The target, a bacterial HTH arsR-type domain-containing protein, presents a largely helical site where leucines, phenylalanines and a tryptophan lie among charged and polar side chains. The chemical problem is to cover the greasy surface while leaving nearby polar groups with either water or a partner. The starting design is a 63-residue minibinder that lays two helices against this site. All structures and outcomes here are computed, and none has been checked by experiment.

Target sequence: MSDSCENLDTYSPLTVTISDTEKRAKIFAALGDPTRLRMIEMLAQQKEMSGSEVASQAGISLALFCHHSKILAEAGLINIRKDGQTKYNSINWNILKECFQRLMQSDLKKQ

Starting binder sequence: SEEKKAALREILKIFMSAKEILKAILKALEKSGKDGEENMKVLREHLKEVEEQIKELREFLSS

Structure prediction before any mutation:
Amino acid sequence: MSDSCENLDTYSPLTVTISDTEKRAKIFAALGDPTRLRMIEMLAQQKEMSGSEVASQAGISLALFCHHSKILAEAGLINIRKDGQTKYNSINWNILKECFQRLMQSDLKKQ
Amino acid sequence: SEEKKAALREILKIFMSAKEILKAILKALEKSGKDGEENMKVLREHLKEVEEQIKELREFLSS
Repeated sequence: MSDSCENLDTYSPLTVTISDTEKRAKIFAALGDPTRLRMIEMLAQQKEMSGSEVASQAGISLALFCHHSKILAEAGLINIRKDGQTKYNSINWNILKECFQRLMQSDLKKQ
Repeated sequence: SEEKKAALREILKIFMSAKEILKAILKALEKSGKDGEENMKVLREHLKEVEEQIKELREFLSS
């Protein structure tokens, strides 16, 4: 089961009261790693990729892929679609676009 | 006002990181061709806005 990441079952949109600042910090921390950014770049070029495809093209082990994909999924940045024993990763474009929009709308300018 | 400038330098780092991420994603989308044209349009606007914010922050920090 080369693409199995047992800790990546179903993720729902957050319904908790986590502050907007904490959510944004989690998203930017997830994107601030060179390997995770490369994974996002690959997924931007291809609609979906299996975990083994991502790991192979990124030059990382499947275990390291599972580590990074969990971080991205917990931040809401990727969707995981299960098809049989294979998990397919894709970008959550709405979350990614919203992240930058909210950065522009934040109170950072109010000092 | 050194505390304020230190906080603004950290904010500048966030915008610089956002700029590099946006550039990388846009480059990847351009290579894919027709896929994600709507996403490219939105992200190009975000990049323009981020670049404007970086310019404003740098001007403030240099004053």

Each variant is made from the best design so far and compared with it. Mutations always refer to the binder.

## Variant 1

For K31->H with L43->W, the model expects binding to fall. In the starting design, K31 on the first helix only grazes target Q45, while L43 on the second rests against target K97. The variant cannot be placed reliably on the target. The bulky indole may crowd the interface, although the histidine could also contribute.

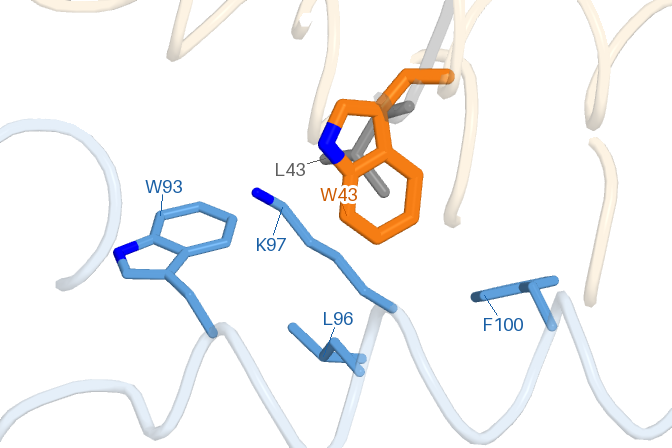
L43->W near target W93, L96, K97 and F100, with the old side chain gray, the new one orange and target residues blue. Only one of the repeated predictions is pictured each time, with dashes for its possible hydrogen bonds; the description keeps to bonds found in a majority of the models.

## Variant 2

F15->Y with A28->L is predicted to leave the binder holding the target far less tightly. Binder F15 lies against target L103, M104 and L108, and binder A28 against target E41 and Q45. The new binding mode is uncertain. A hydroxyl added among nonpolar neighbors could be costly, as could a leucine where only a methyl group sat.

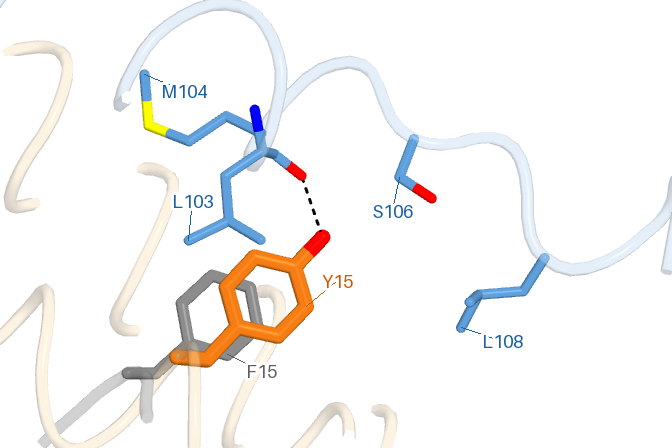
F15->Y beside target L103, M104, S106 and L108.

## Variant 3

With A24->Y and S32->D, the modelled binder appears to bind much more weakly. These small first-helix residues originally meet target E41 and Q45, respectively, and no dependable arrangement emerges once they change. Tyrosine may be too large for the gap, and aspartate brings both a charge and a poor helix propensity.

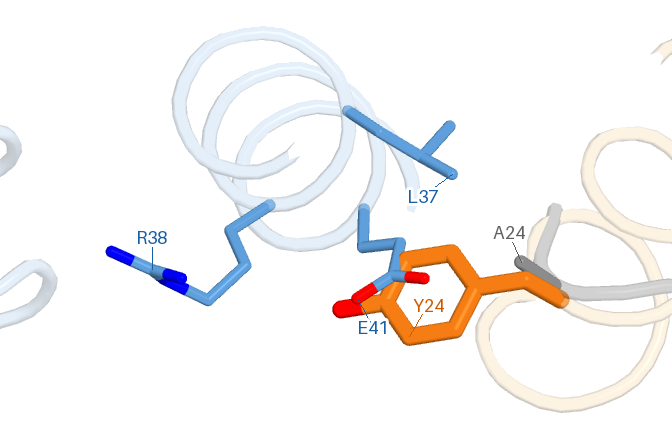
A24->Y, laid onto the earlier design's pose, with target L37, R38 and E41.

## Variant 4

For N39->P with H46->Q, predicted binding drops sharply. On the binder's second helix, N39 touches target W93 and hydrogen bonds to K97, while H46 bonds to the backbone of target K97 and contacts F100 and Q101. The variant's position is unresolved. Proline is the likelier culprit, since it cannot donate a hydrogen bond and tends to disrupt helices.

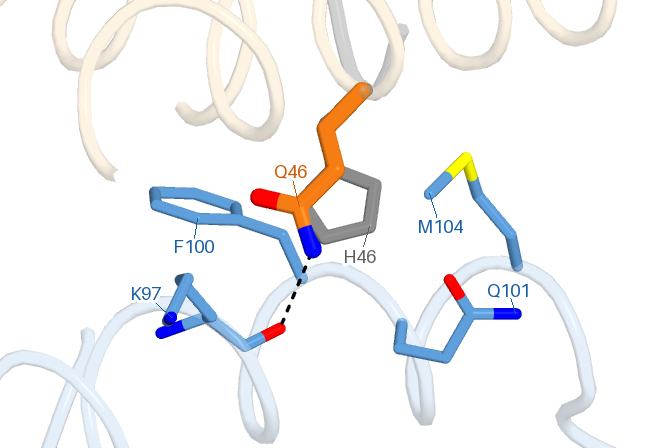
H46->Q among target K97, F100, Q101 and M104.

## Variant 5

I25->V with E49->T is expected to loosen the binder's grip greatly. Binder I25 nestles among target I40, W93 and L96, and binder E49 leans on target M104. The model finds no convincing fit afterward. Both replacements are shorter and may fail to reach their partners, and threonine also suits a helix less well than glutamate.

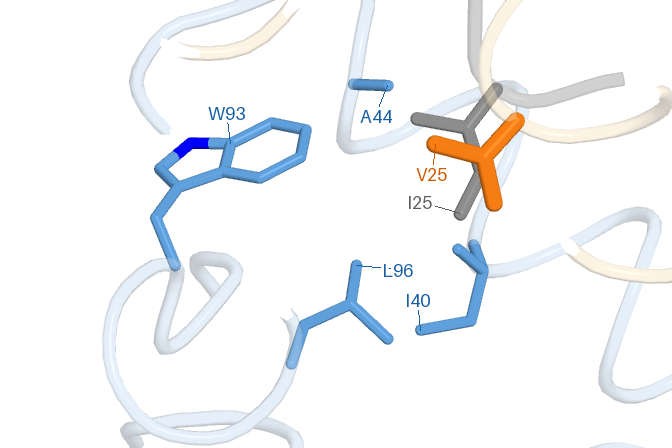
I25->V facing target I40, A44, W93 and L96.

## Variant 6

With K4->E and K34->S, the binder is predicted to bind about as tightly as before. Binder K4 only brushes target Q111, and E4 makes no lasting contact. Position 34, in the binder's loop, does not engage the target consistently as either residue. Their peripheral placement probably explains the tolerance. Neither mutation is kept.

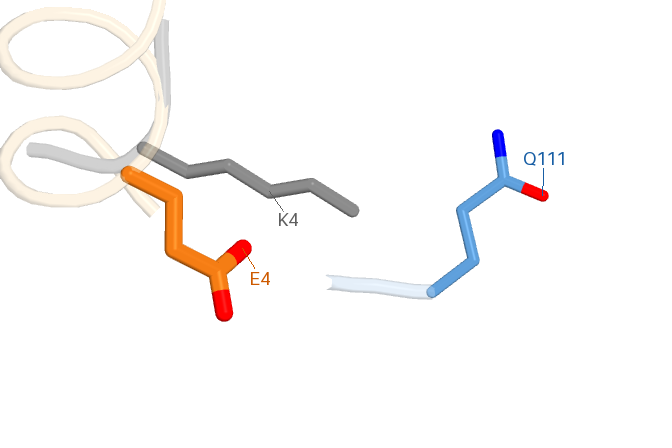
K4->E near target Q111.

## Variant 7

For L22->Q with N39->H, the model expects a steep fall in binding. Binder L22 originally covers part of target F100, and binder N39 meets target W93 and K97. No trustworthy complex results. Glutamine offers the aromatic ring a less greasy partner, while histidine may not reproduce the geometry of asparagine's hydrogen bond.

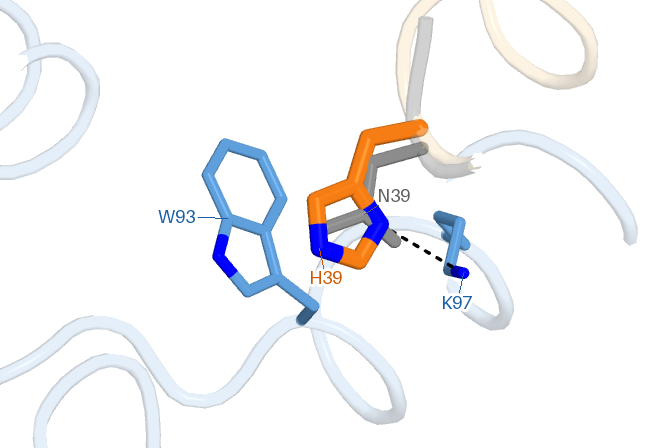
N39->H beside target W93 and K97.

## Variant 8

As modelled, I21->N with V42->N leaves the binder attached far more weakly. Binder I21 sits in a hydrophobic cluster of target L31, L37 and F100, and binder V42 lies along target K97. The variant's docking is indeterminate. Burying amides in place of hydrocarbon would cost hydration with little in return.

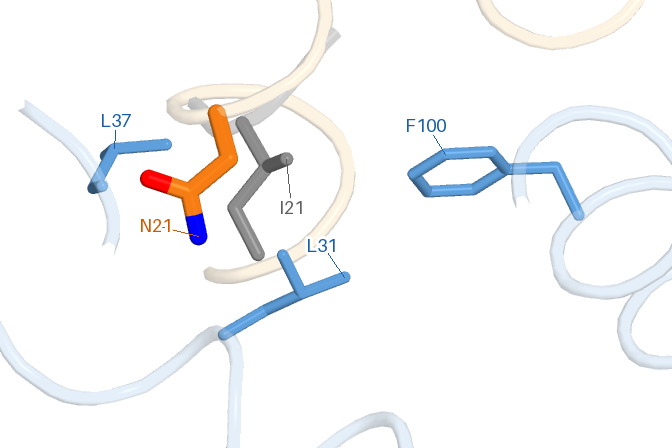
I21->N, laid onto the earlier design's pose, with target L31, L37 and F100.

## Variant 9

With K4->E and L43->V, the binder loses much of its computed affinity, and its placement becomes unreliable. K4->E, at the edge by target Q111, was tolerated in variant 6, so suspicion falls on L43->V. The shorter, beta-branched valine may fill the space beside target K97 poorly. Variant 1 also hints that leucine's shape matters here.

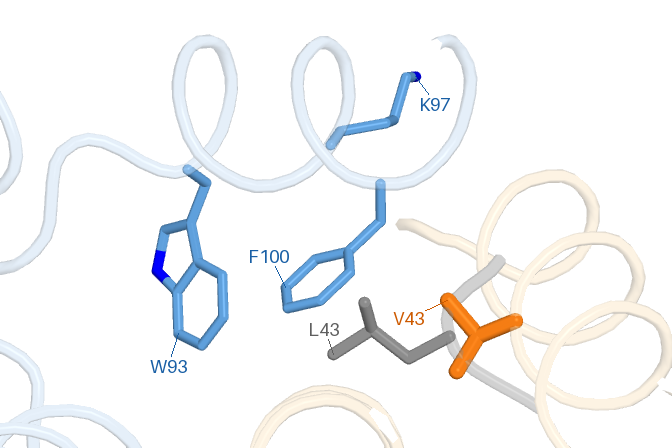
L43->V near target W93, K97 and F100.

## Variant 10

For I14->F with N39->M, the model expects much weaker binding. Binder I14 touches target L103, whereas methionine at binder position 39 cannot supply asparagine's hydrogen bond to target K97. The new contacts cannot be established. Every replacement of N39 has accompanied a large predicted loss, although always alongside another mutation.

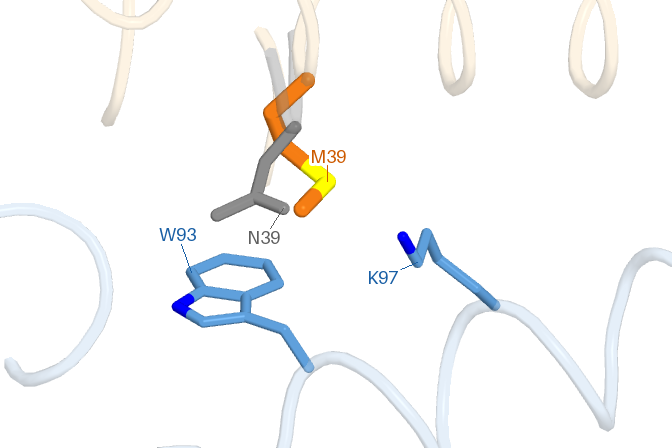
N39->M beside target W93 and K97.

## Variant 11

F15->W with I25->M is predicted to leave the binder far less firmly bound. The original residues occupy separate hydrophobic patches, around target M104 and W93 respectively, and the model cannot settle on a replacement arrangement. Both new side chains are largely nonpolar, which suggests that shape matters as well as greasiness.

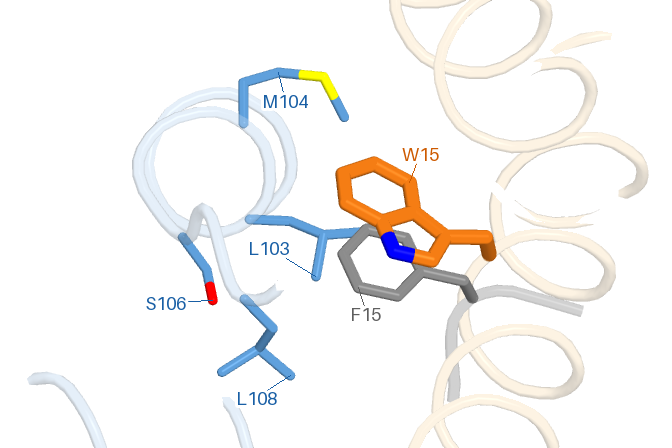
F15->W beside target L103, M104, S106 and L108.

## Variant 12

With I21->L and E49->M, the modelled binder appears to bind far less tightly. Leucine shifts the branch point of the side chain facing target L31, L37 and F100, while methionine removes a charge next to target M104. No clear binding mode survives. The original contacts do not explain so large an effect from these modest changes.

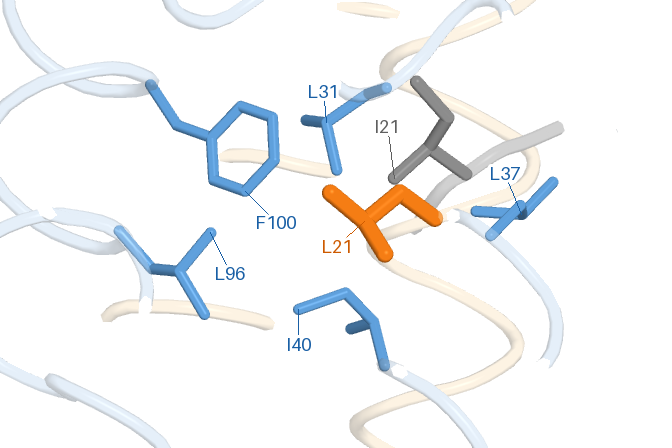
I21->L among target L31, L37, I40, L96 and F100.

## Variant 13

For F15->I with A18->D, the model expects binding to plunge, and the complex is poorly defined. Isoleucine gives up the ring that spans target L103, M104 and L108. Binder A18 lies directly against target F100, where a buried carboxylate would probably be expensive.

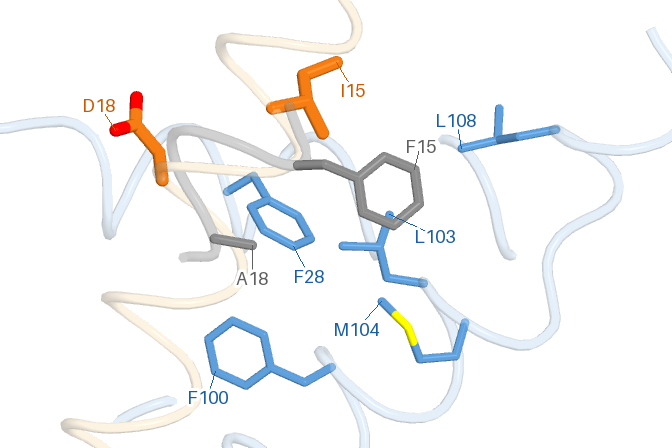
F15->I and A18->D, laid onto the earlier design's pose, with target F28, F100, L103, M104 and L108.

## Variant 14

As modelled, I11->R with K34->S leaves the binder holding the target much more tightly. Binder I11 only skims target L108, but R11 hydrogen bonds to the backbone of target S106. Binder S34 remains without a regular partner, although neighboring D35 gains a salt bridge to target K47. Because K34->S was part of the neutral variant 6, arginine is the likelier source of the gain, though it is not tested alone. Both mutations are carried forward.

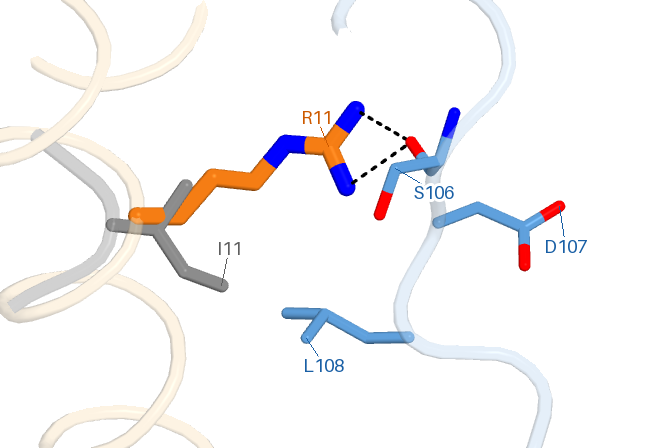
I11->R near target S106, D107 and L108.

## Variant 15

With R11->H and F15->Y, the binder is predicted to bind less tightly. The shorter H11 loses the bond to the backbone of target S106 and merely grazes D107. Binder Y15 keeps target L103 and hydrogen bonds to D107, but loses M104. The new bond seemingly fails to repay these losses, and the design from variant 14 stands.

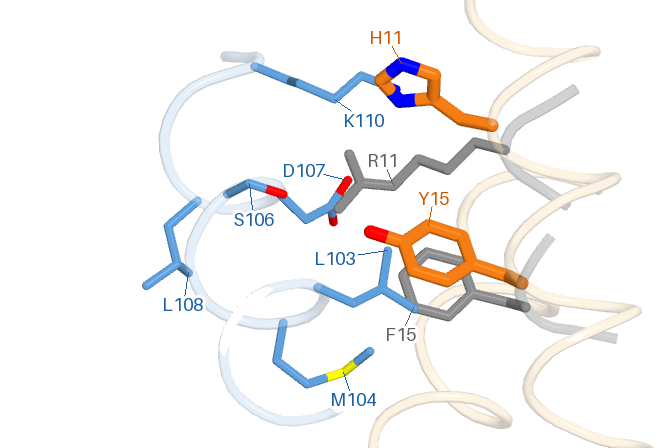
F15->Y and R11->H with target L103, M104, S106, D107, L108 and K110.

## Variant 16

For I14->E with H46->Q, the model expects binding to rise. Binder E14 retains isoleucine's contact with target L103, adds F28 and forms a salt bridge with target R24. Binder Q46 preserves the bond to the backbone of target K97 and the contact with F100, but loses Q101, and its presence here supports blaming proline in variant 4. Binder L43 now reaches target W93. Binder R11 gains a bond to the backbone of target L103 but approaches target R24, a repulsion that E14 may offset. The salt bridge plausibly drives the gain, though neither mutation is isolated. Both are kept.

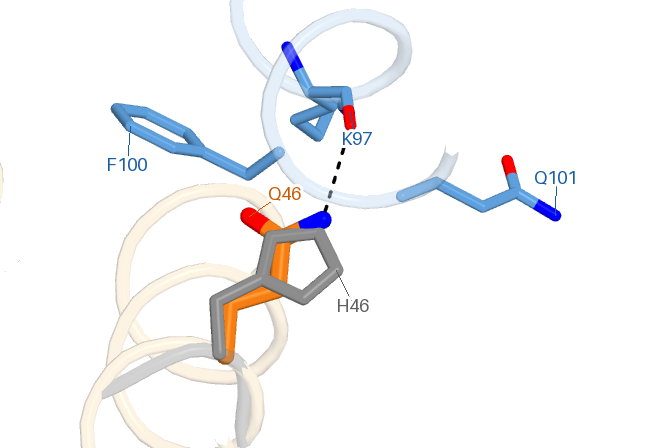
H46->Q beside target K97, F100 and Q101.

## What the target wants

The best design overall is variant 16, which carries I11->R, I14->E, K34->S and H46->Q. It has a confidently modelled interface and is predicted to bind far better than the start.

Final binder sequence: SEEKKAALRERLKEFMSAKEILKAILKALEKSGSDGEENMKVLREQLKEVEEQIKELREFLSS

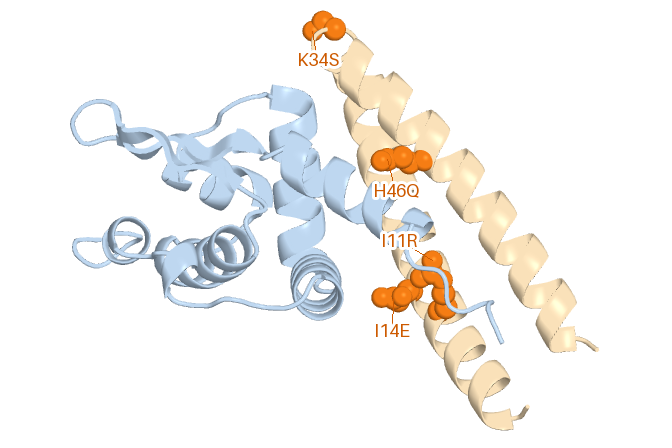
The whole final complex, with the target pale blue, the binder pale orange and side chains that differ from the start as orange spheres.

The predictions favor keeping the original hydrophobic core: binder F15 against target L103 and M104, binder A18, I21, L22 and L43 around target F100, and binder I25 and L29 by target W93. They also favor small residues at binder positions 24, 28 and 32, and hydrogen bonds to target K97 from N39 and from glutamine or histidine at 46. At the rim, they favor long charged side chains with specific partners, with binder R11 reaching the target backbone and binder E14 pairing with target R24.

Since mutations come in pairs, individual preferences remain inferences. The predictions argue against polar groups in the core, proline within a helix, bulk at the small positions, and even conservative reshaping of the central hydrophobic side chains.